# Substitutions in a minibinder designed against methylglyoxal synthase

Target, methylglyoxal synthase from Lactobacillaceae: MKIALIAHNNKKQELLNIAQQYSQVLKKQELFSTKQTGMEIHKIGISDIKLFKSGPEGGDIEVANMILKHDLDVLLFLIDPLSSHPHENDIQMLVRISNLHNVVFATNSATARVVLNSLQKHC

Starting binder, 93 residues: MKLEEKLLEIFDLLLDLYGKFNKKRFKEFFEKVKELKEENKENPEFQESFDYLSKFYDKFMKTKPKSEEDIKERLRKIIYAYLRLLIIVEENQ

Folding the sequences together gives this model.
């Protein structure tokens, strides 16, 4: 499956913990992430990860493009609910396009684990 | 070529502009969307969504950007206004 792994800055360590926990199933997938996060996932031992070319805040835009072009199956995007980010409306737009294209979209670690557990059982 | 496919090609221009801004190519982007607006006069939702996008475009063009960071922030508003237009077209399929 084609899986994007993205997190807001203060959720990045939580994403890395999930990537470590599920490294065996993730290694079997086609993975995408932002440059900084993807390099940290690579350091965990998941070496086959494709990095977005956009700057540090362009990952959501790159994911939107992938969804619209039918190039993404799963979006794991850990969201910081306590931050007054100027981009809160951008997350709602990603939800709309994910729903239109029937993309699996997890915004928190509990949901991400449910998705990854399902992939482990079918692999 | 279908309207959705034209809008996706135009979205590639926005992604390129987000990576490396160019005022001439930004104007080309807007003119391409404006041409589609004129071709779709009978679609009131398209017209409304274009008007929403055009407000962000006009605001962008009124003042010189202060920094590369400011350019990207302004472009993000354009990109998400454009995605709203794309969603309306997809929902009407």
């Amino acid at each position: 499956m084609k899986i994007a792994l993205i997190a807001h800055n203060n959720k990045k360590q939580e994403l890395l913990n999930i990537a470590q926990q599920y490294s065996q199933v993730l290694k079997k997938q086609e993975l995408f992430s932002t440059k900084q996060t993807g390099m940290e996932i690579h350091k965990i031992g998941i070496s086959d990860i494709k990095l977005f070319k956009s700057g540090p805040e362009g990952g959501d835009i790159e994911v939107a493009n992938m969804i619209l072009k039918h190039d993404l199956d799963v979006l794991l995007f850990l969201i910081d609910p306590l931050s007054s980010h100027p981009h809160e409306n951008d997350i709602q737009m990603l939800v709309r396009i994910s729903n239109l294209h029937n993309v699996v979209f997890a915004t928190n670690s509990a949901t991400a684990r449910v998705v990854l557990n399902s992939l482990q059982k079918h692999c | 070529m279908k309207l959705e496919e034209k809008l996706l090609e135009i979205f590639d221009l926005l992604l390129d502009l987000y990576g490396k801004f160019n005022k001439k190519r930004f104007k080309e982007f807007f003119e391409k969307v404006k041409e589609l607006k004129e071709e779709n006069k009978e679609n009131p939702e398209f017209q409304e969504s274009f008007d929403y996008l055009s407000k962000f475009y006009d605001k962008f063009m009124k003042t010189k950007p202060k920094s590369e960071e400011d350019i990207k922030e302004r472009l993000r508003k354009i990109i998400y206004a454009y995605l709203r237009l794309l969603i309306i077209v997809e929902e009407n399929q």

The site was largely helical. Binder helix 1 lay along the target's Gly58, Ile61, Asn65, Leu68 and Lys69. Binder helix 4 ran from the target's acidic Asp60 and Asp90, across Met93, to Arg96, Ile97, Leu100 and His101.

All structures and binding outcomes were computed, not measured. Each mutant was built on and compared with the best design so far, and only improvements were carried forward.

## L83S

The binder's Leu83 rested on the target's Met93. Introduced into the starting design, L83S produced a large loss in predicted binding. The mutant could not be placed reliably on the target, perhaps because a small polar serine left a hydrophobic patch uncovered.

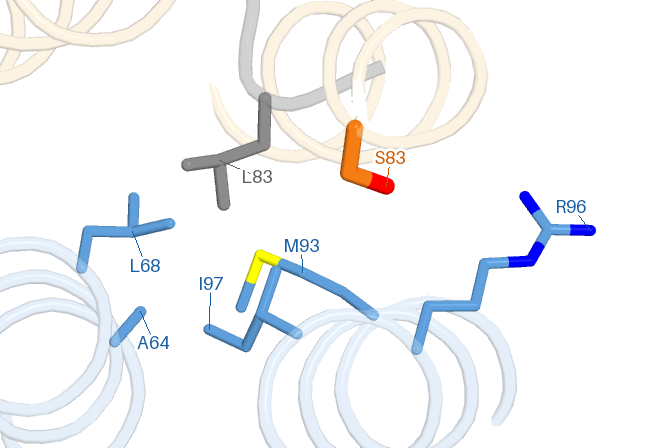
L83S near the target's Ala64, Leu68, Met93, Arg96 and Ile97, with the old side chain gray, the new one orange and target residues blue. In every panel, a dashed line is a polar contact in that particular model; only those that persist from model to model count as bonds in the text.

## D12W

The binder's Asp12 formed a salt bridge with the target's Lys69. The D12W change decreased predicted affinity. Tryptophan lay against Lys69 and hydrogen-bonded to the target's Asn65, which apparently did not compensate for the lost charge pair.

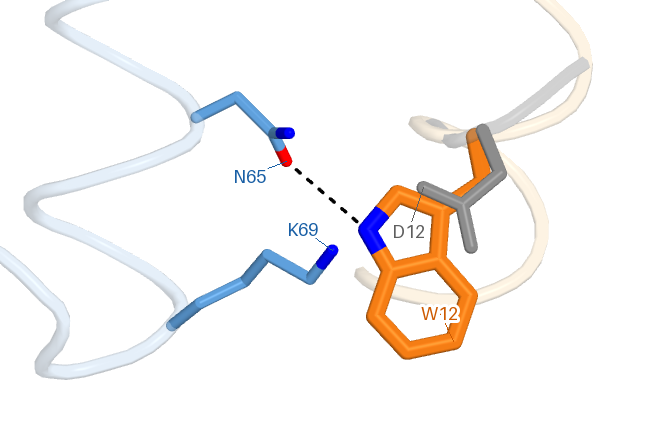
D12W with the target's Asn65 and Lys69.

## L15V

The binder's Leu15 touched the target's Ile61 and Asn65. For L15V, the prediction was essentially no change. The shorter valine kept only Asn65, suggesting that reaching Ile61 from here mattered little.

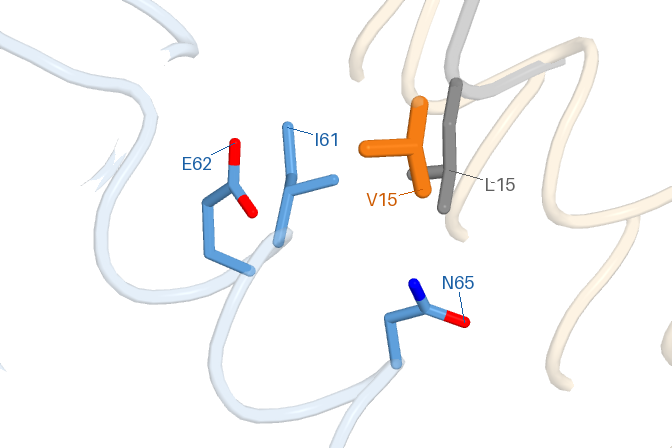
L15V with the target's Ile61, Glu62 and Asn65.

## I87A

The binder's Ile87 contacted the target's Met93, Arg96, Ile97 and Leu100. With I87A applied, predicted binding was enhanced, and the substitution was kept. Alanine touched only Arg96, and the binder's Arg84 now sat near that like charge. These contacts did not explain the gain, although removing bulk may have let the helix settle more comfortably.

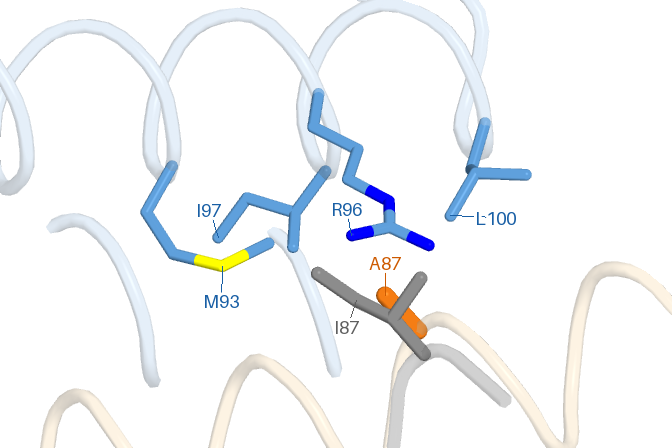
I87A with the target's Met93, Arg96, Ile97 and Leu100.

## E91F

The binder's Glu91 paired with the target's Arg96 and leaned on Leu100. The E91F mutation greatly loosened modelled binding. Phenylalanine retained the Leu100 contact but could not form the salt bridge, which was probably this position's main contribution.

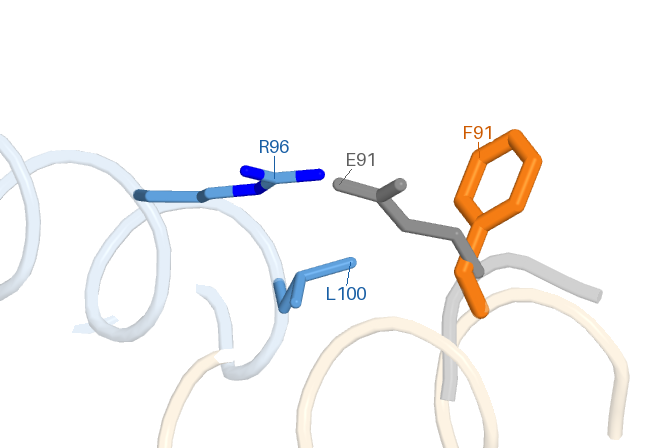
E91F with the target's Arg96 and Leu100.

## R76D and Y80R

The binder's Arg76 formed salt bridges with the target's Asp60 and Asp90, hydrogen-bonded to the Glu57 backbone and touched Ile61. The binder's Tyr80 hydrogen-bonded to the target's Asp60 and lay against Asp90 and Met93. Together, R76D and Y80R produced a large loss in predicted binding, and no dependable binding mode emerged. An aspartate facing acidic residues and the loss of the aromatic ring were both plausible causes.

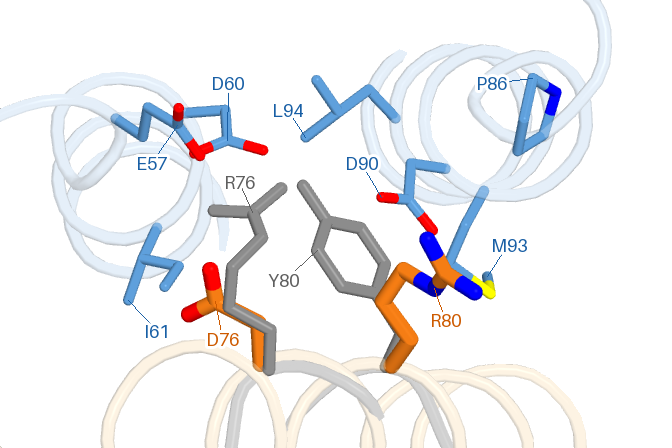
R76D and Y80R, laid onto the earlier design's pose, with the target's Glu57, Asp60, Ile61, Pro86, Asp90, Met93 and Leu94.

## R76H and I88W

The binder's Arg76 bridged the target's Asp60 and Asp90, while its Ile88 only grazed the target's Arg96. Combining R76H with I88W decreased predicted affinity. Histidine hydrogen-bonded to the target's Asp60 and touched Ile61 and His87, but gave up Asp90 and the Glu57 backbone. Tryptophan stayed peripheral, and the binder's Arg84 no longer approached Arg96. The loss could not be assigned to either substitution alone.

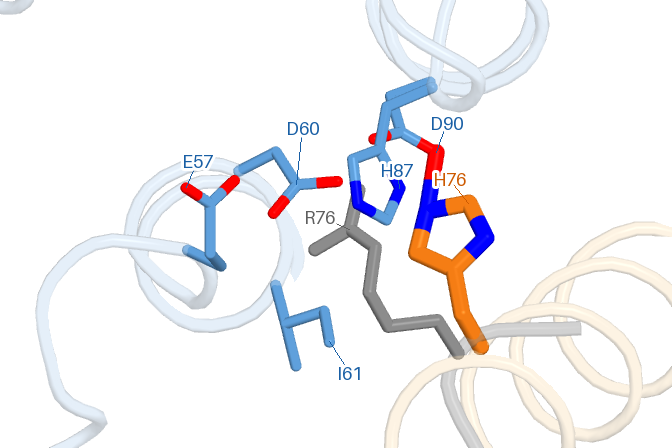
R76H with the target's Glu57, Asp60, Ile61, His87 and Asp90.

## R76H and Y80F

The binder's Arg76 and Tyr80 both made polar contacts with the target's Asp60 and also met Asp90. For R76H with Y80F, the prediction was better binding, and both were carried forward. Histidine now hydrogen-bonded to both aspartates and touched the target's Ile61. Phenylalanine, lacking the hydroxyl, lay against the target's Asp60, Asp90, Met93 and Leu94. The rings may have fitted well together, one supplying hydrogen bonds and the other nonpolar cover, but neither was tested alone.

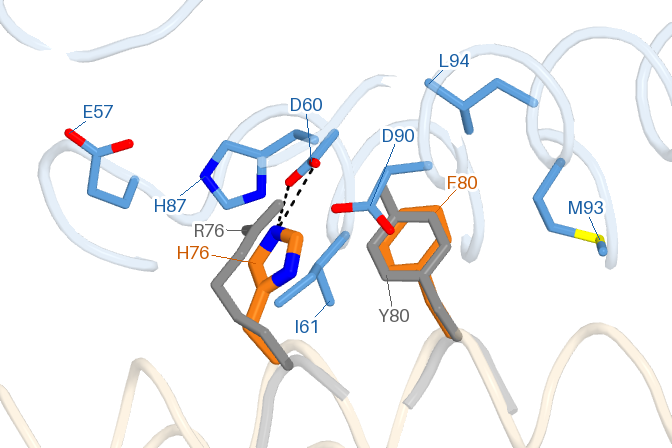
R76H and Y80F with the target's Glu57, Asp60, Ile61, His87, Asp90, Met93 and Leu94.

## E31K and F80W

The binder's Glu31, in helix 2, had no lasting target contact, whereas its Phe80 covered the target's Asp60, Asp90, Met93 and Leu94. With E31K and F80W applied, predicted binding was sharply reduced. Lys31 stayed off the interface. Tryptophan kept the phenylalanine's partners and hydrogen-bonded to Asp60, but the binder's His76 lost its bond to Asp90 and its Leu83 left Met93. The larger ring may have displaced its neighbors, though an effect of E31K could not be excluded.

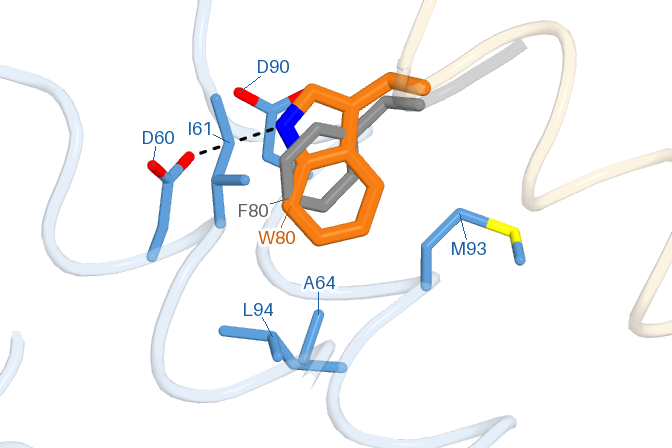
F80W with the target's Asp60, Ile61, Ala64, Asp90, Met93 and Leu94.

## K77D

The binder's Lys77 had no persistent partner on the target. The K77D mutation loosened modelled binding. Aspartate only brushed the target's His87, so direct contacts explained little. A negative charge may have been unwelcome near the acidic part of the site.

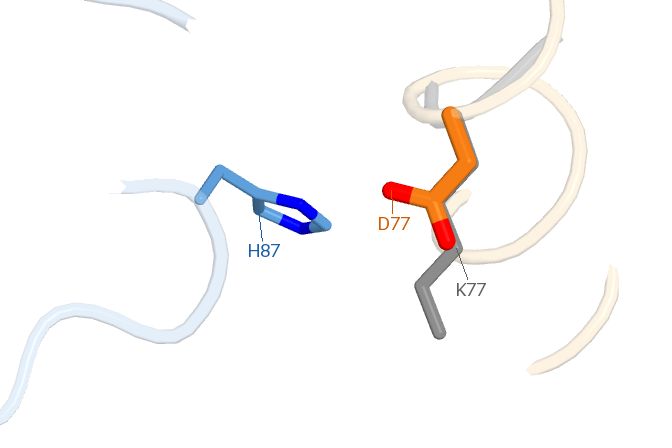
K77D with the target's His87.

## H76K

The binder's His76 hydrogen-bonded to the target's Asp60 and Asp90. H76K produced a loss in predicted binding. Lysine formed a salt bridge with Asp60 and reached the target's Glu57 backbone, but missed Asp90. The binder's Leu8 gained the target's Leu68, while its Leu83 lost Met93. Engaging both aspartates seemed to matter more than a positive charge alone.

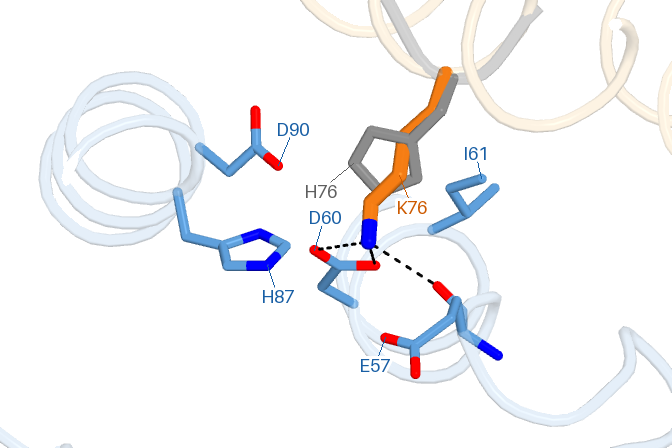
H76K with the target's Glu57, Asp60, Ile61, His87 and Asp90.

## R84G

The binder's Arg84 lay on the target's Met93, close to the like-charged Arg96. The R84G change increased predicted affinity and was retained. Glycine hardly contacted either residue, but the binder's Glu45, in helix 3, now formed a salt bridge with Arg96. The binder's Leu8 and Phe80 also gained the target's Leu68 and Ile61, respectively. Removing the arginine probably relieved repulsion and opened room for an acidic partner.

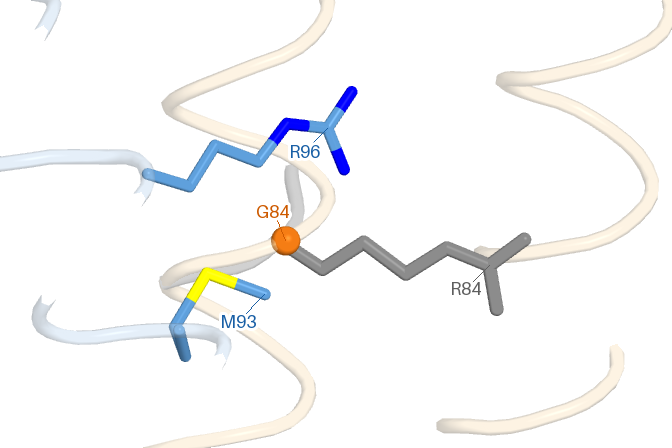
R84G with the target's Met93 and Arg96.

## F11L

The binder's Phe11 covered the target's Ala64, Asn65 and Leu68. For F11L, the prediction was about the same binding. Leucine only skimmed Asn65 and Leu68, while the binder's Leu8 picked up the target's Lys69. The ring appeared dispensable.

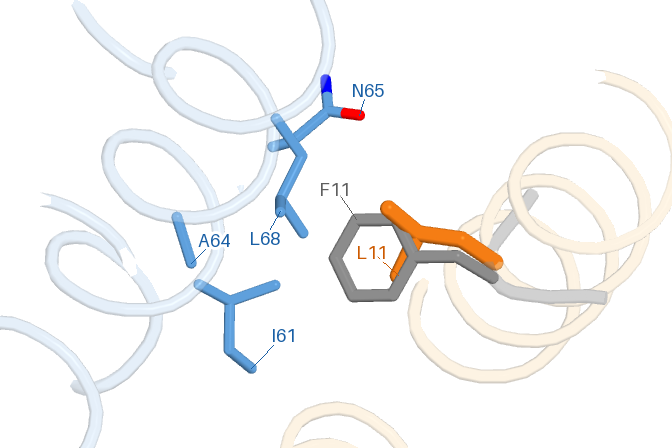
F11L with the target's Ile61, Ala64, Asn65 and Leu68.

## L15M and E42G

The binder's Leu15 now touched only the target's Asn65, and its loop residue Glu42 made no stable contact. With L15M and E42G applied, predicted binding was maintained. Methionine reached the target's Ile61 as well, and glycine remained off the interface. As with valine, the Ile61 contact seemed to make little difference.

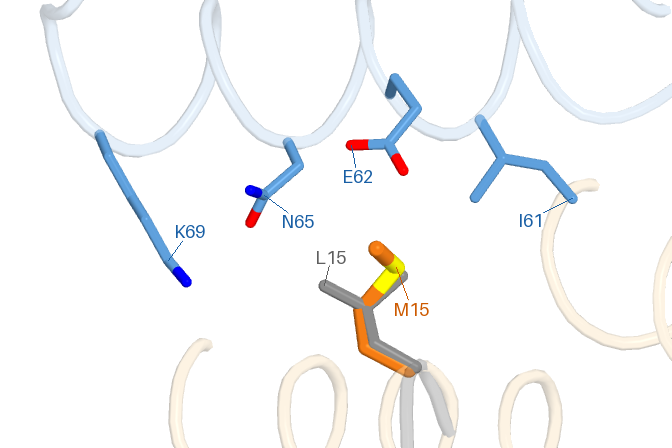
L15M with the target's Ile61, Glu62, Asn65 and Lys69.

## E90L

The binder's Glu90 hydrogen-bonded to the target's His101. The E90L mutation preserved modelled binding. Leucine rested on the target's Leu100 instead, apparently trading a polar contact for a nonpolar one of similar value.

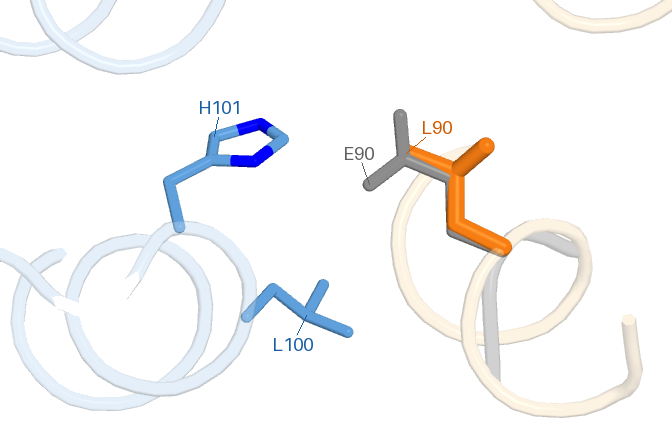
E90L with the target's Leu100 and His101.

## L83V

The binder's Leu83 still sat against the target's Met93. L83V produced no net change in predicted binding. Valine touched the target's Met93 and Ile97, and the binder's Phe80 gained the target's Ala64. Alongside the serine result, this suggested that hydrophobicity mattered more here than length.

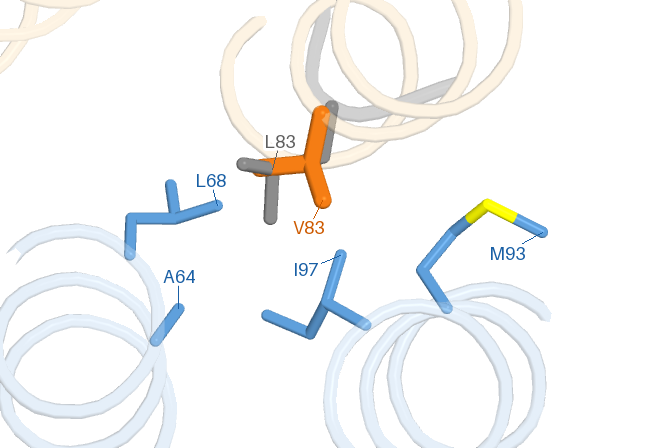
L83V with the target's Ala64, Leu68, Met93 and Ile97.

## K77I

The binder's Lys77 now lay just within reach of the target's His87. The K77I change did not appreciably alter predicted affinity. Isoleucine made no sustained contact. The earlier aspartate penalty therefore probably reflected the added negative charge more than the missing lysine.

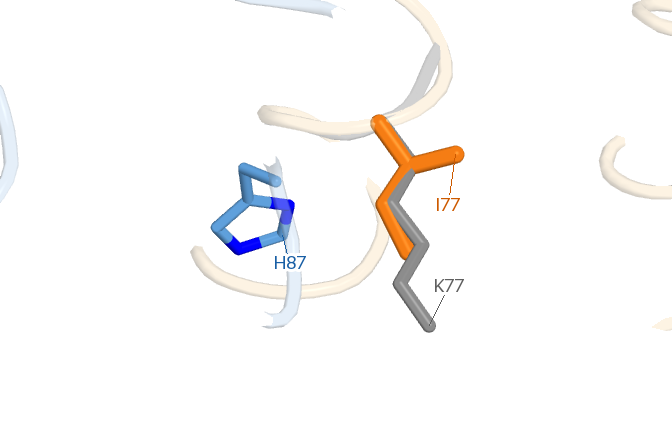
K77I with the target's His87.

## F80M

The binder's Phe80 contacted the target's Asp60, Ile61, Asp90, Met93 and Leu94. For F80M, the prediction was worse binding. Methionine lost Met93 and Leu94, and the binder's His76 lost its hydrogen bond to Asp90. A flexible chain seemingly could neither fill this space nor support the histidine as the phenyl ring had.

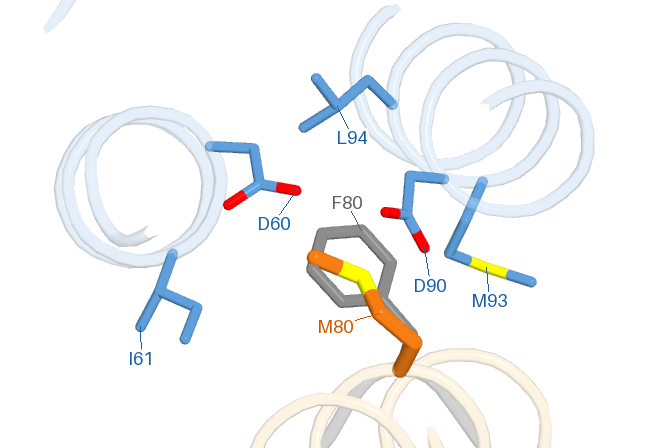
F80M with the target's Asp60, Ile61, Asp90, Met93 and Leu94.

## The final design

The best design carried R76H, Y80F, R84G and I87A. Its interface was modelled with confidence, and it was predicted to bind far better than the starting binder.

Final sequence: MKLEEKLLEIFDLLLDLYGKFNKKRFKEFFEKVKELKEENKENPEFQESFDYLSKFYDKFMKTKPKSEEDIKERLHKIIFAYLGLLAIVEENQ

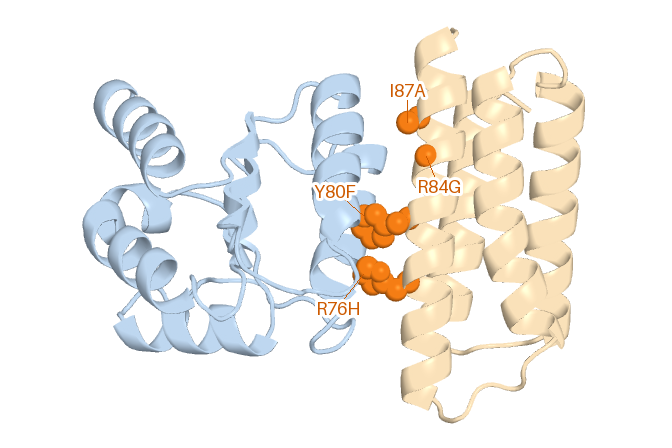
The final complex, with the target pale blue, the binder pale orange and side chains that differ from the start as orange spheres.

## What the predictions favored

Binder helix 4 carried much of the interface. The predictions favored histidine at 76, hydrogen-bonded to the target's Asp60 and Asp90, paired with phenylalanine at 80 reaching Met93 and Leu94. Binder position 83 needed a hydrophobic residue, with leucine or valine serving equally. Small residues at 84 and 87 were preferred near the target's Arg96, which was met by the binder's Glu45 and Glu91. On helix 1, Asp12 was favored opposite the target's Lys69. Binder positions 11, 15 and 90 tolerated the nonpolar replacements tried.

The predictions argued against aromatic replacements for the binder's Asp12 and Glu91, and against lysine at 76, aspartate at 77, methionine at 80, serine at 83 and arginine at 84. Aspartate at 76 and arginine or tryptophan at 80 were also suspect, though each was tested only alongside another substitution.